How does a small protein grip a site that is greasy on one side and crowded with positive charge on the other? The TNase-like domain-containing protein of Lampropedia puyangensis poses this problem, with a largely hydrophobic helical stretch and an arginine-rich surface for a two-helix, 67-residue minibinder to cover. Every structure and outcome here is computed, and none has been confirmed by experiment.

Target: MRNMFLPLALSYISRCLWTAMVAIALVGCQTAAGQSQASRAASGSMSCTIHRISDGDTVRAQCQQGSYRTQVRIRIKAIDAPELRQPYGSASRQALQRLCLRETFTLARQHERDQYGRSLLDLQCKQQDVATFMVEAGLAWAYRATAGDYPHLVAAEARAKRSGKGLWGQANPTPPWAWRHRQ

Starting binder: MFSEEEEREIEEDIEENKLWFMIRKIFKKEFKKLGIPKEEQEKILNDFYDNEFVPLFEEYLKEKRKQ

In silico complex, binder last:
């Protein structure tokens, strides 16, 4: 039931779209003038603290660099965790919470992002590689698209399967990419 | 099983993803009209996300939670 919030959401979307159109017009003016845009790019790194776990492969952090503060969503590279409402989705989220909640990390001001605005990172918590921890525990799959770059995660997944760890204790676990298509 | 707060947070994350994805598509359409190079496109999107979208979405959520 989302209809009671529809007028509010439309108001904020309209404001966001208006500011987006103004920003595009300003960029067009700057490029026509031949002015370099590199001088406005932020540089250096932020200090970030994880304050919320969204699911088994996504965390939310507050980051700061001097007086600059922002919120970021971190998508952990190389793994695909069960969706929240999928079997083991809650277990994966809870395990990531125990490992990473209130942990700190460094994030470059310029960094890779996905199409949803999430920051892509090889995250460490409590001196452990999070991707490896989650896959070895049977709480995430090694992500197929990057498997060639992360052979240790492919090996960890195979070990978790043989040992029946976590989600691999299920008779026929549905991977998250298949789950997303059925939903 | 998720608490009411957790359910709200899940829905807010989904809403953020959907809104930004739509805004990104609108930017990409306009970049094509303006002939903006791909590398510059991503810098513009990242800057807008950080300095305009995030604060506006946080404001929206604060108002939504008052209900």
């Amino acid at each position: 039931m989302r209809n009671m919030f529809l007028p509010l959401a439309l108001s904020y979307i309209s404001r966001c779209l208006w500011t987006a159109m103004v920003a595009i017009a300003l960029v067009g003016c700057q490029t026509a003038a031949g002015q370099s845009q590199a001088s406005r790019a932020a540089s250096g790194s932020m200090s970030c603290t994880i304050h919320r776990i969204s699911d088994g492969d996504t965390v939310r952090a507050q980051c700061q660099q001097g007086s600059y503060r922002t919120q970021v969503r971190i998508r952990i590279k190389a793994i695909d965790a069960p969706e929240l409402r999928q079997p083991y989705g809650s277990a994966s989220r809870q395990a990531l919470q125990r490992l990473c909640l209130r942990e700190t990390f460094t994030l470059a001001r310029q960094h890779e992002r996905d199409q949803y605005g999430r920051s892509l990172l090889d995250l460490q918590c409590k001196q452990q590689d999070v991707a490896t921890f989650m896959v070895e525990a049977g709480l995430a799959w090694a992500y197929r698209a990057t498997a060639g770059d992360y052979p240790h995660l492919v090996a960890a997944e195979a070990r978790a399967k043989r040992s029946g760890k976590g989600l691999w204790g299920q008779a026929n676990p549905t991977p998250p990419w298949a789950w997303r298509h059925r939903q | 099983m998720f608490s009411e707060e957790e359910e709200r947070e899940i829905e807010e994350d989904i809403e953020e993803n959907k809104l930004w994805f739509m805004i990104r598509k609108i930017f990409k359409k306009e970049f094509k009209k303006l002939g903006i190079p791909k590398e510059e496109q991503e810098k513009i999107l990242n800057d807008f996300y950080d300095n305009e979208f995030v604060p506006l979405f946080e404001e929206y959520l604060k108002e939504k939670r008052k209900q």

Each mutant is built on and compared with the baseline, the best design so far. Mutated residues belong to the binder, and the partners they touch belong to the target.

Q: Glu16 forms salt bridges with the target's Arg60 and Arg73, Asn17 hydrogen-bonds to Arg73 and lies against Tyr116, and Leu34 grazes Ile24. What do Glu16Arg, Asn17Gln and Leu34Arg do?

A: The mutant is predicted to be severely damaging. Arg34 rests on Ile24, but Gln17 loses the hydrogen bond and Arg16 puts positive charge beside Arg73, a likely source of repulsion. The binder's Asp13 also trades its original partners for Arg73.

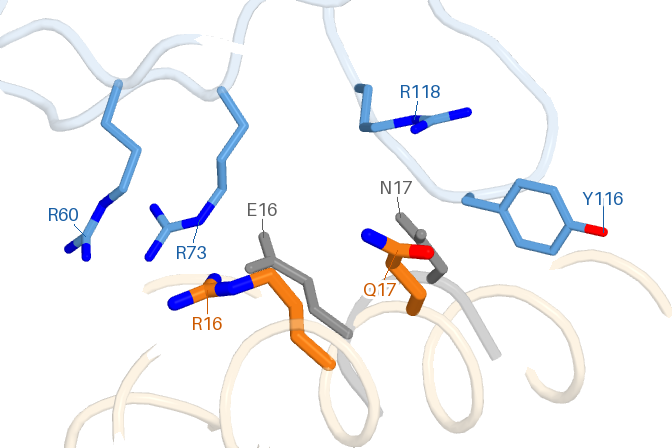
Glu16Arg and Asn17Gln near the target's Arg60, Arg73 and Tyr116, with old side chains gray, new ones orange and target residues blue. The close-ups each come from a single predicted structure, whose polar contacts are dashed; a bond that most other predictions lack is treated as absent in the text.

Q: Ile26 rests on the target's Leu17, Lys43 has no steady partner, and Glu52 brushes Thr19. How do Ile26Ala, Lys43Arg and Glu52Gln fare?

A: They are predicted to be advantageous, and all three enter the baseline. Ala26 skims Ile24, Arg43 skims Ala41, and Gln52 has no lasting contact. These faint contacts do not explain the gain.

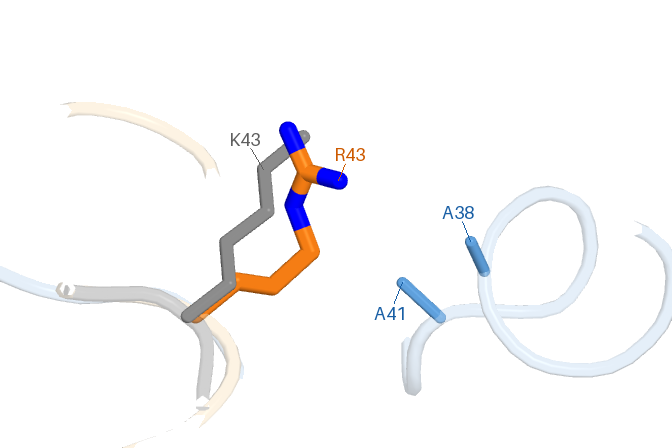
Lys43Arg near the target's Ala38 and Ala41.

Q: Glu7 pairs with the target's Arg85, Arg24 leans on Gln115, and Glu59 lies on Tyr12 while pairing with Arg15. What follows from Glu7Asp, Arg24Glu and Glu59Thr?

A: Heavy damage is predicted, with no reliable placement of the binder. Shortening one acid and removing another may weaken both salt bridges, though the charge reversal at 24 could also contribute.

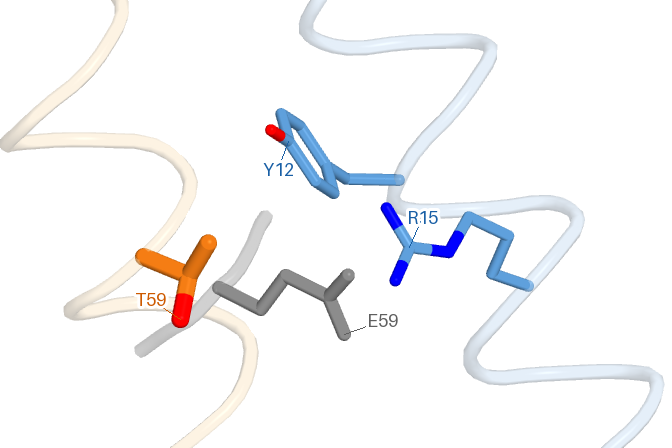
Glu59Thr beside the target's Tyr12 and Arg15.

Q: Asp13 binds the target's Arg52, Arg60 and Ser54, Glu16 bridges Arg60 and Arg73, and Phe27 covers Ala20 and Ile24. What about Asp13Gln, Glu16Trp and Phe27Val?

A: This set is predicted to be very damaging, and the binding mode becomes uncertain. The arginine cluster loses two counter-charges as a hydrophobic contact shrinks, and either loss could be responsible.

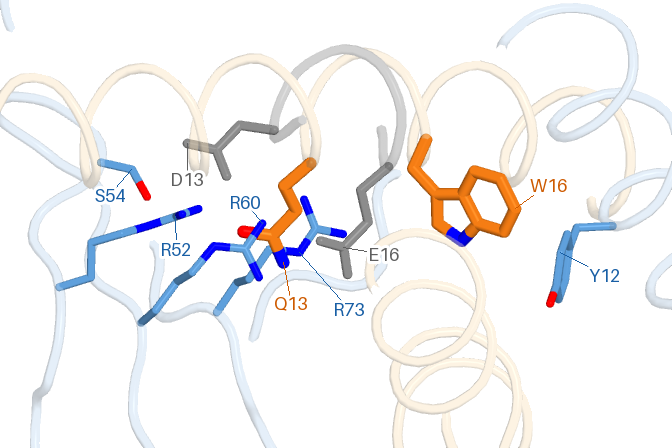
Asp13Gln and Glu16Trp, overlaid on the baseline pose, near the target's Arg52, Ser54, Arg60 and Arg73.

Q: Phe2, in the binder's opening loop, touches the target's Leu84, while Tyr60 on the second helix spans Leu8, Ala9 and Tyr12. What is the effect of Phe2Met and Tyr60Ala?

A: The pair is predicted to be damaging. Met2 finds no stable partner and Ala60 reaches only Tyr12, so lost aromatic packing is a plausible cause.

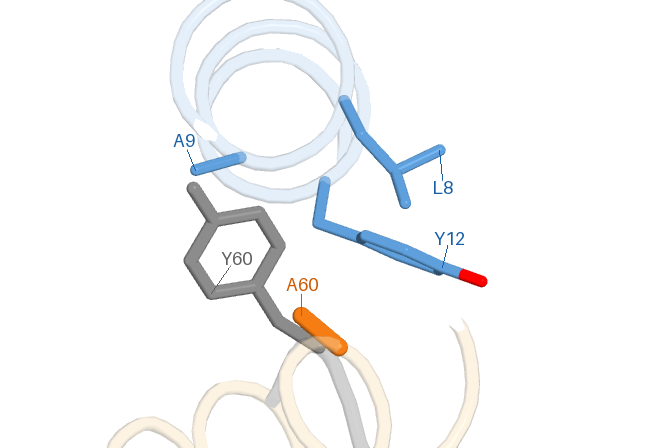
Tyr60Ala facing the target's Leu8, Ala9 and Tyr12.

Q: Glu9 pairs with the target's Arg52, Arg24 touches Gln115, and Glu59 meets Tyr12 and Arg15. How does the binder take Glu9Gln, Arg24Lys and Glu59Gln?

A: The prediction is strongly damaging, without a trustworthy pose. Glutamine keeps roughly the shape of glutamate but cannot form a salt bridge, which suggests that charge matters at 9, 59 or both.

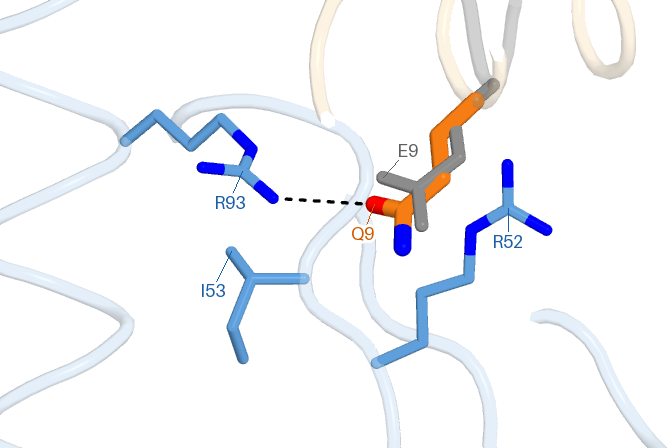
Glu9Gln near the target's Arg52, Ile53 and Arg93.

Q: Glu12 only grazes the target's Arg52, and Glu59 still engages Tyr12 and Arg15. What happens with Glu12Leu and Glu59Phe?

A: These mutations are predicted to be highly damaging. Neither new side chain holds a contact, and the binder shifts, giving up packing on the target's Ile13, Cys16 and Ala20 while picking up Trp18. Hydrophobic groups seem poor substitutes for acids beside these arginines.

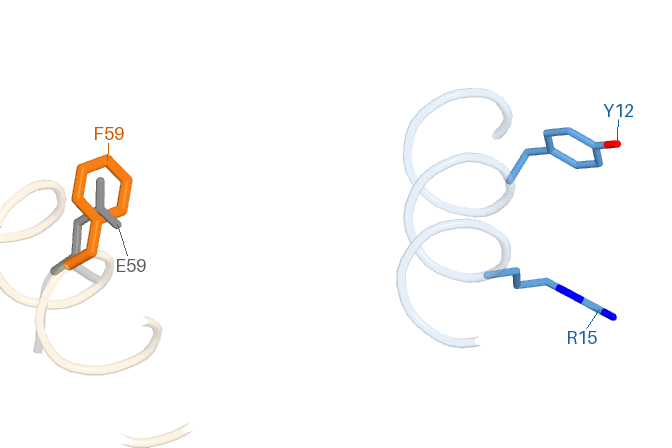
Glu59Phe with the target's Tyr12 and Arg15.

Q: On the second helix, Asp50 pairs with the target's Arg113, and Val54 lightly touches Thr70 and Gln71. What comes of Asp50Lys and Val54Tyr?

A: A severely damaging effect is predicted, and no dependable complex emerges. Lysine probably repels Arg113, and tyrosine may be too bulky for its position.

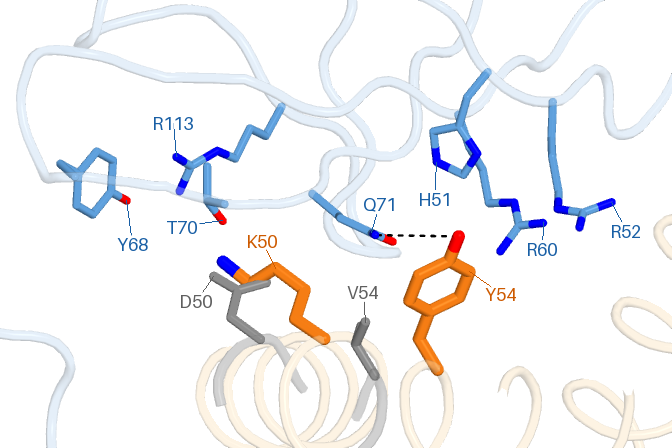
Asp50Lys and Val54Tyr near the target's Tyr68, Thr70, Gln71 and Arg113.

Q: Phe2 sits on the target's Leu84, Asn46 hydrogen-bonds to Arg113, and Leu56 nestles against Tyr12, Arg15 and Cys16. How do Phe2Asn, Asn46Gly and Leu56Val compare?

A: They are predicted to be very damaging, leaving the binder's position unresolved. All three remove contact surface, and glycine and valine are poorer helix formers, so several causes are possible.

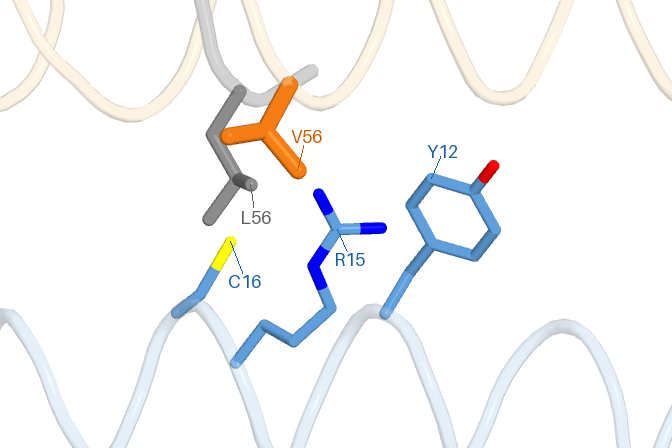
Leu56Val against the target's Tyr12, Arg15 and Cys16.

Q: Ile10 contacts the target's Leu84 and Arg85, and Ile44 contacts Val27. What do Ile10Met and Ile44Phe bring?

A: The pair is predicted to be tolerated, making little difference, so the baseline stays. Met10 keeps the same partners and Phe44 adds Ala23, while other contacts come and go. Both positions appear to accept another hydrophobic shape.

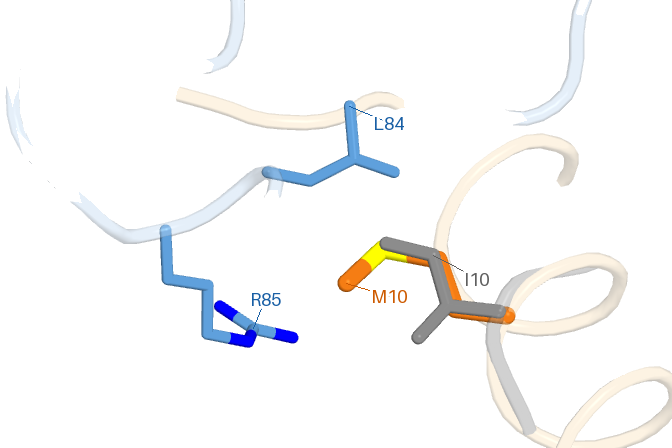
Ile10Met beside the target's Leu84 and Arg85.

Q: Trp20 and Arg24, one helical turn apart, rest on the target's Tyr116 and Gln115 respectively. What is the result of Trp20Tyr and Arg24Tyr?

A: This mutant is predicted to be advantageous and becomes the baseline. Tyr20 spreads across Gln115, Tyr116 and Gly117, and Tyr24 retains Gln115. Broader coverage of this loop may help, as may shedding a positive charge near a basic surface, but the two mutations cannot be credited separately.

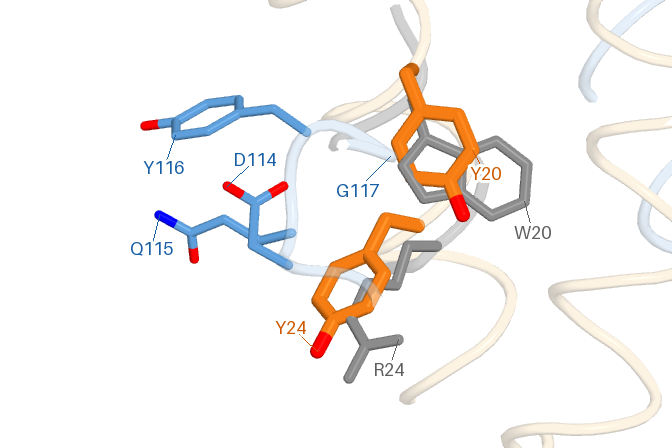
Trp20Tyr and Arg24Tyr along the target's Asp114, Gln115, Tyr116 and Gly117.

Q: Ile10 now touches the target's Leu84, Met22 lies on Ile13, and Val54 brushes Gln71. What of Ile10Met, Met22Phe and Val54Ser?

A: An advantageous effect is predicted, and all three are carried forward. Met10 stays on Leu84, Phe22 settles on Leu17, and Ser54 hydrogen-bonds to Thr70. The binder's Tyr49 also gains a hydrogen bond to the target's Gln71 backbone. Since Ile10Met was earlier part of a neutral pair, the new ring and hydroxyl are the likelier contributors.

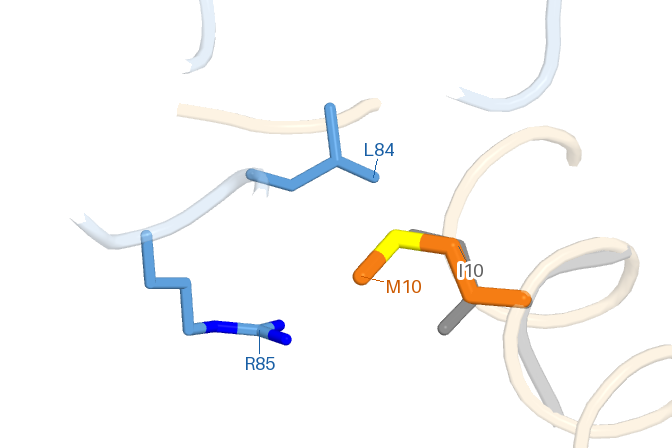
Ile10Met next to the target's Leu84 and Arg85.

Q: Glu9 pairs with the target's Arg52, Glu40 hydrogen-bonds to Ser36, and Asp50 now holds Tyr68, Arg109 and Arg113. How do Glu9Arg, Glu40Gln and Asp50Asn turn out?

A: They are predicted to be greatly damaging, with no credible docking. Arg9 would face a like charge and Asn50 cannot maintain salt bridges, so an electrostatic cause is likely.

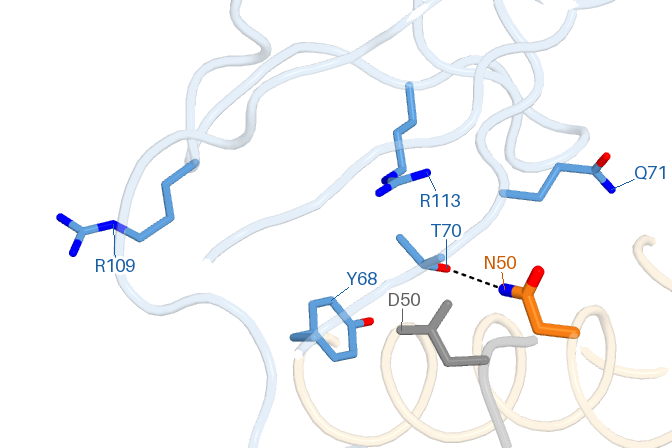
Asp50Asn among the target's Tyr68, Arg109 and Arg113.

Q: Glu16 bridges the target's Arg60 and Arg73, while Asn17 meets Arg73 and Tyr116. What do Glu16Ile and Asn17Leu do?

A: The change is predicted to be severely damaging, and the pose is uncertain. Neither hydrocarbon side chain can accept a hydrogen bond, which presumably leaves Arg73 short of polar partners.

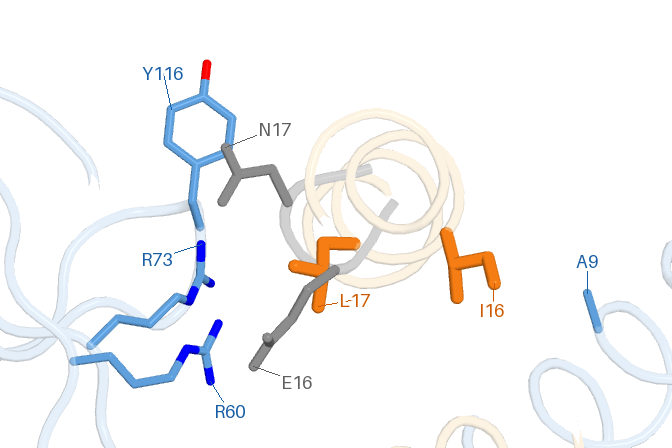
Asn17Leu and Glu16Ile, overlaid on the baseline pose, near the target's Arg60, Arg73 and Tyr116.

Q: Asn17 contacts the target's Arg73 and Tyr116, Glu42 lies against His111, and Arg43 against Ala41. What follows from Asn17Asp, Glu42Leu and Arg43Lys?

A: Here the prediction is heavily damaging. Asp17 does form a salt bridge with Arg73, but the binder shifts, Leu42 lands on Asp114 and Gln115, and Lys43 loses its contact. The salt bridge from the binder's Glu9 to the target's Arg52 also breaks. One new ion pair apparently cannot offset the rearrangement.

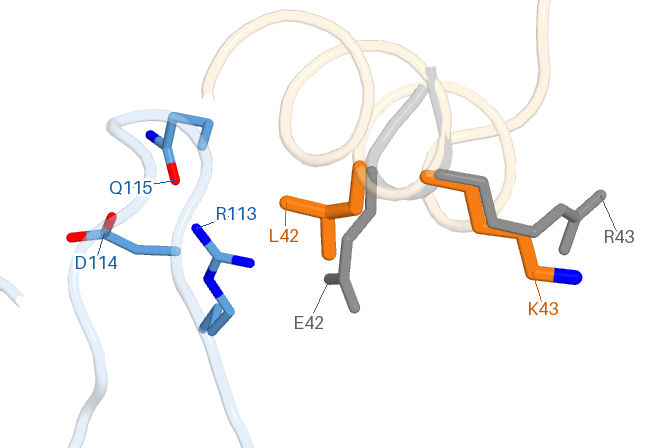
Glu42Leu and Arg43Lys, with the old binder overlaid on the new pose, near the target's Arg113, Asp114 and Gln115.

Q: Glu16 pairs with the target's Arg60 and Arg73, Phe21 covers Gln115 and Tyr116, and Glu58 skims Gln71. How do Glu16Val, Phe21Tyr and Glu58Arg fare?

A: The trio is predicted to be very damaging and yields no convincing arrangement. Loss of the acid at 16 is the leading suspect, as every mutant lacking it does badly, though none changes it alone.

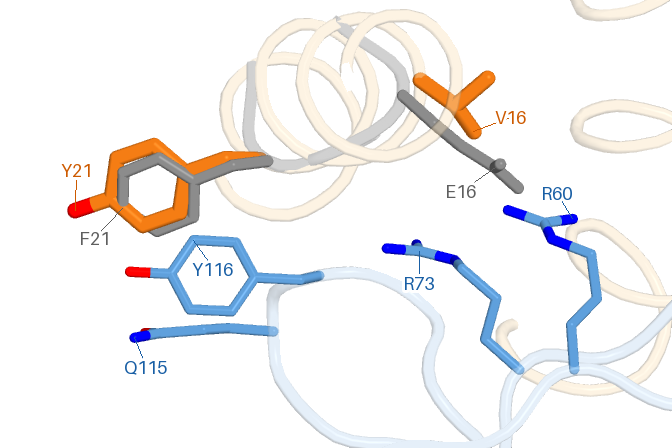
Phe21Tyr and Glu16Val, overlaid on the baseline pose, near the target's Arg60, Arg73, Gln115 and Tyr116.

Q: Glu9 pairs with the target's Arg52, Tyr24 rests on Gln115, and Leu34 grazes Gly28. What happens with Glu9Lys, Tyr24Met and Leu34Gln?

A: Severe damage is predicted, and the binder cannot be placed reliably. Lysine would confront Arg52 with positive charge, although losing the ring at 24 may also matter.

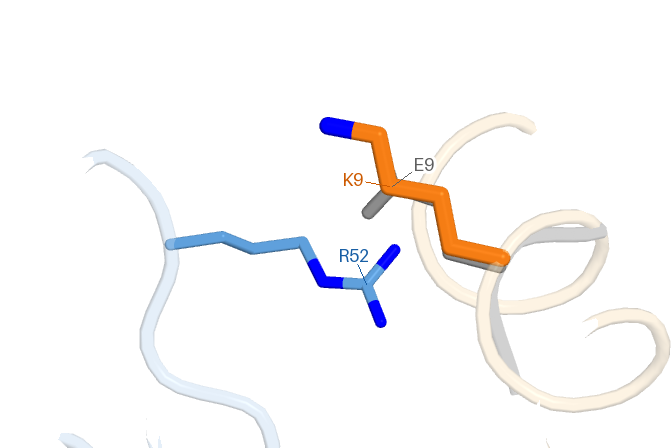
Glu9Lys, overlaid on the baseline pose, beside the target's Arg52.

Q: Phe2 touches the target's Leu84 and Arg85, Asn46 hydrogen-bonds to Gln110, Arg113 and the His111 backbone, and Tyr60 spans Leu8, Ala9 and Tyr12. What about Phe2Leu, Asn46Ser and Tyr60Leu?

A: The mutant is predicted to be damaging. Leu60 keeps the same partners, but Leu2 holds only Leu84, and Ser46 scarcely reaches its loop. The binder's Asp50 also loses the target's Arg109. Serine is probably too short to sustain this polar network.

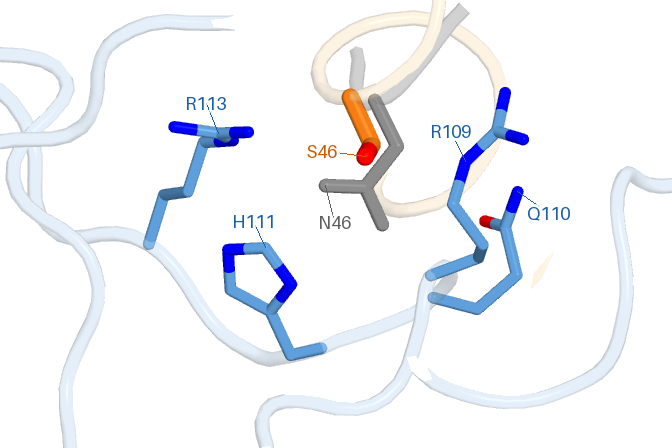
Asn46Ser near the target's Arg109, Gln110, His111 and Arg113.

The best design overall carries Ile10Met, Trp20Tyr, Met22Phe, Arg24Tyr, Ile26Ala, Lys43Arg, Glu52Gln and Val54Ser. It is predicted to be far better than the start, with a confidently modelled interface.

Final binder: MFSEEEEREMEEDIEENKLYFFIYKAFKKEFKKLGIPKEEQERILNDFYDNQFSPLFEEYLKEKRKQ

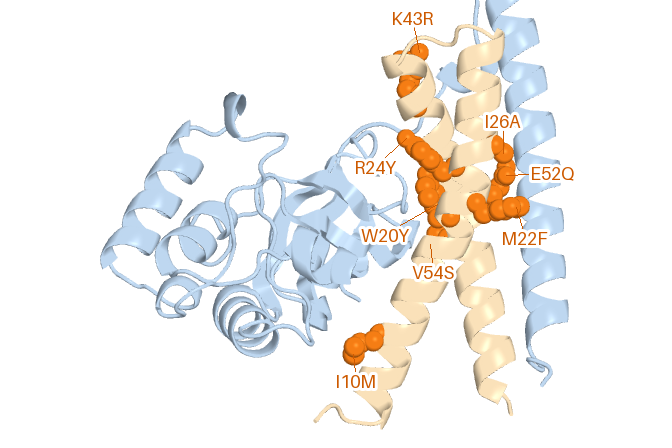
The final complex, with the target pale blue, the binder pale orange and side chains that differ from the start as orange spheres.

Because mutations always come in groups, what this target wants must be inferred from patterns. The predictions favor acids facing its arginines: binder Glu9, Asp13 and Glu16 against target Arg52, Arg60 and Arg73, and binder Asp50 against target Arg109 and Arg113. They also favor keeping Glu59 by the target's Tyr12 and Arg15. Neutral polar groups suit binder positions 17, 46 and 54, where asparagine, asparagine and serine supply hydrogen bonds.

Packing is predicted to carry the rest. The binder's Tyr20, Phe21 and Tyr24 cover the target loop around Gln115, its Phe22, Phe27, Leu56 and Tyr60 line the hydrophobic helical stretch, and its Phe2 and Met10 meet the target's Leu84. Binder positions 10 and 44 appear to allow some hydrophobic variety. The predictions argue against neutralizing or reversing the arginine-facing acids, putting hydrocarbon in place of their polar contacts, or shrinking the side chains at binder positions 2, 46, 56 and 60.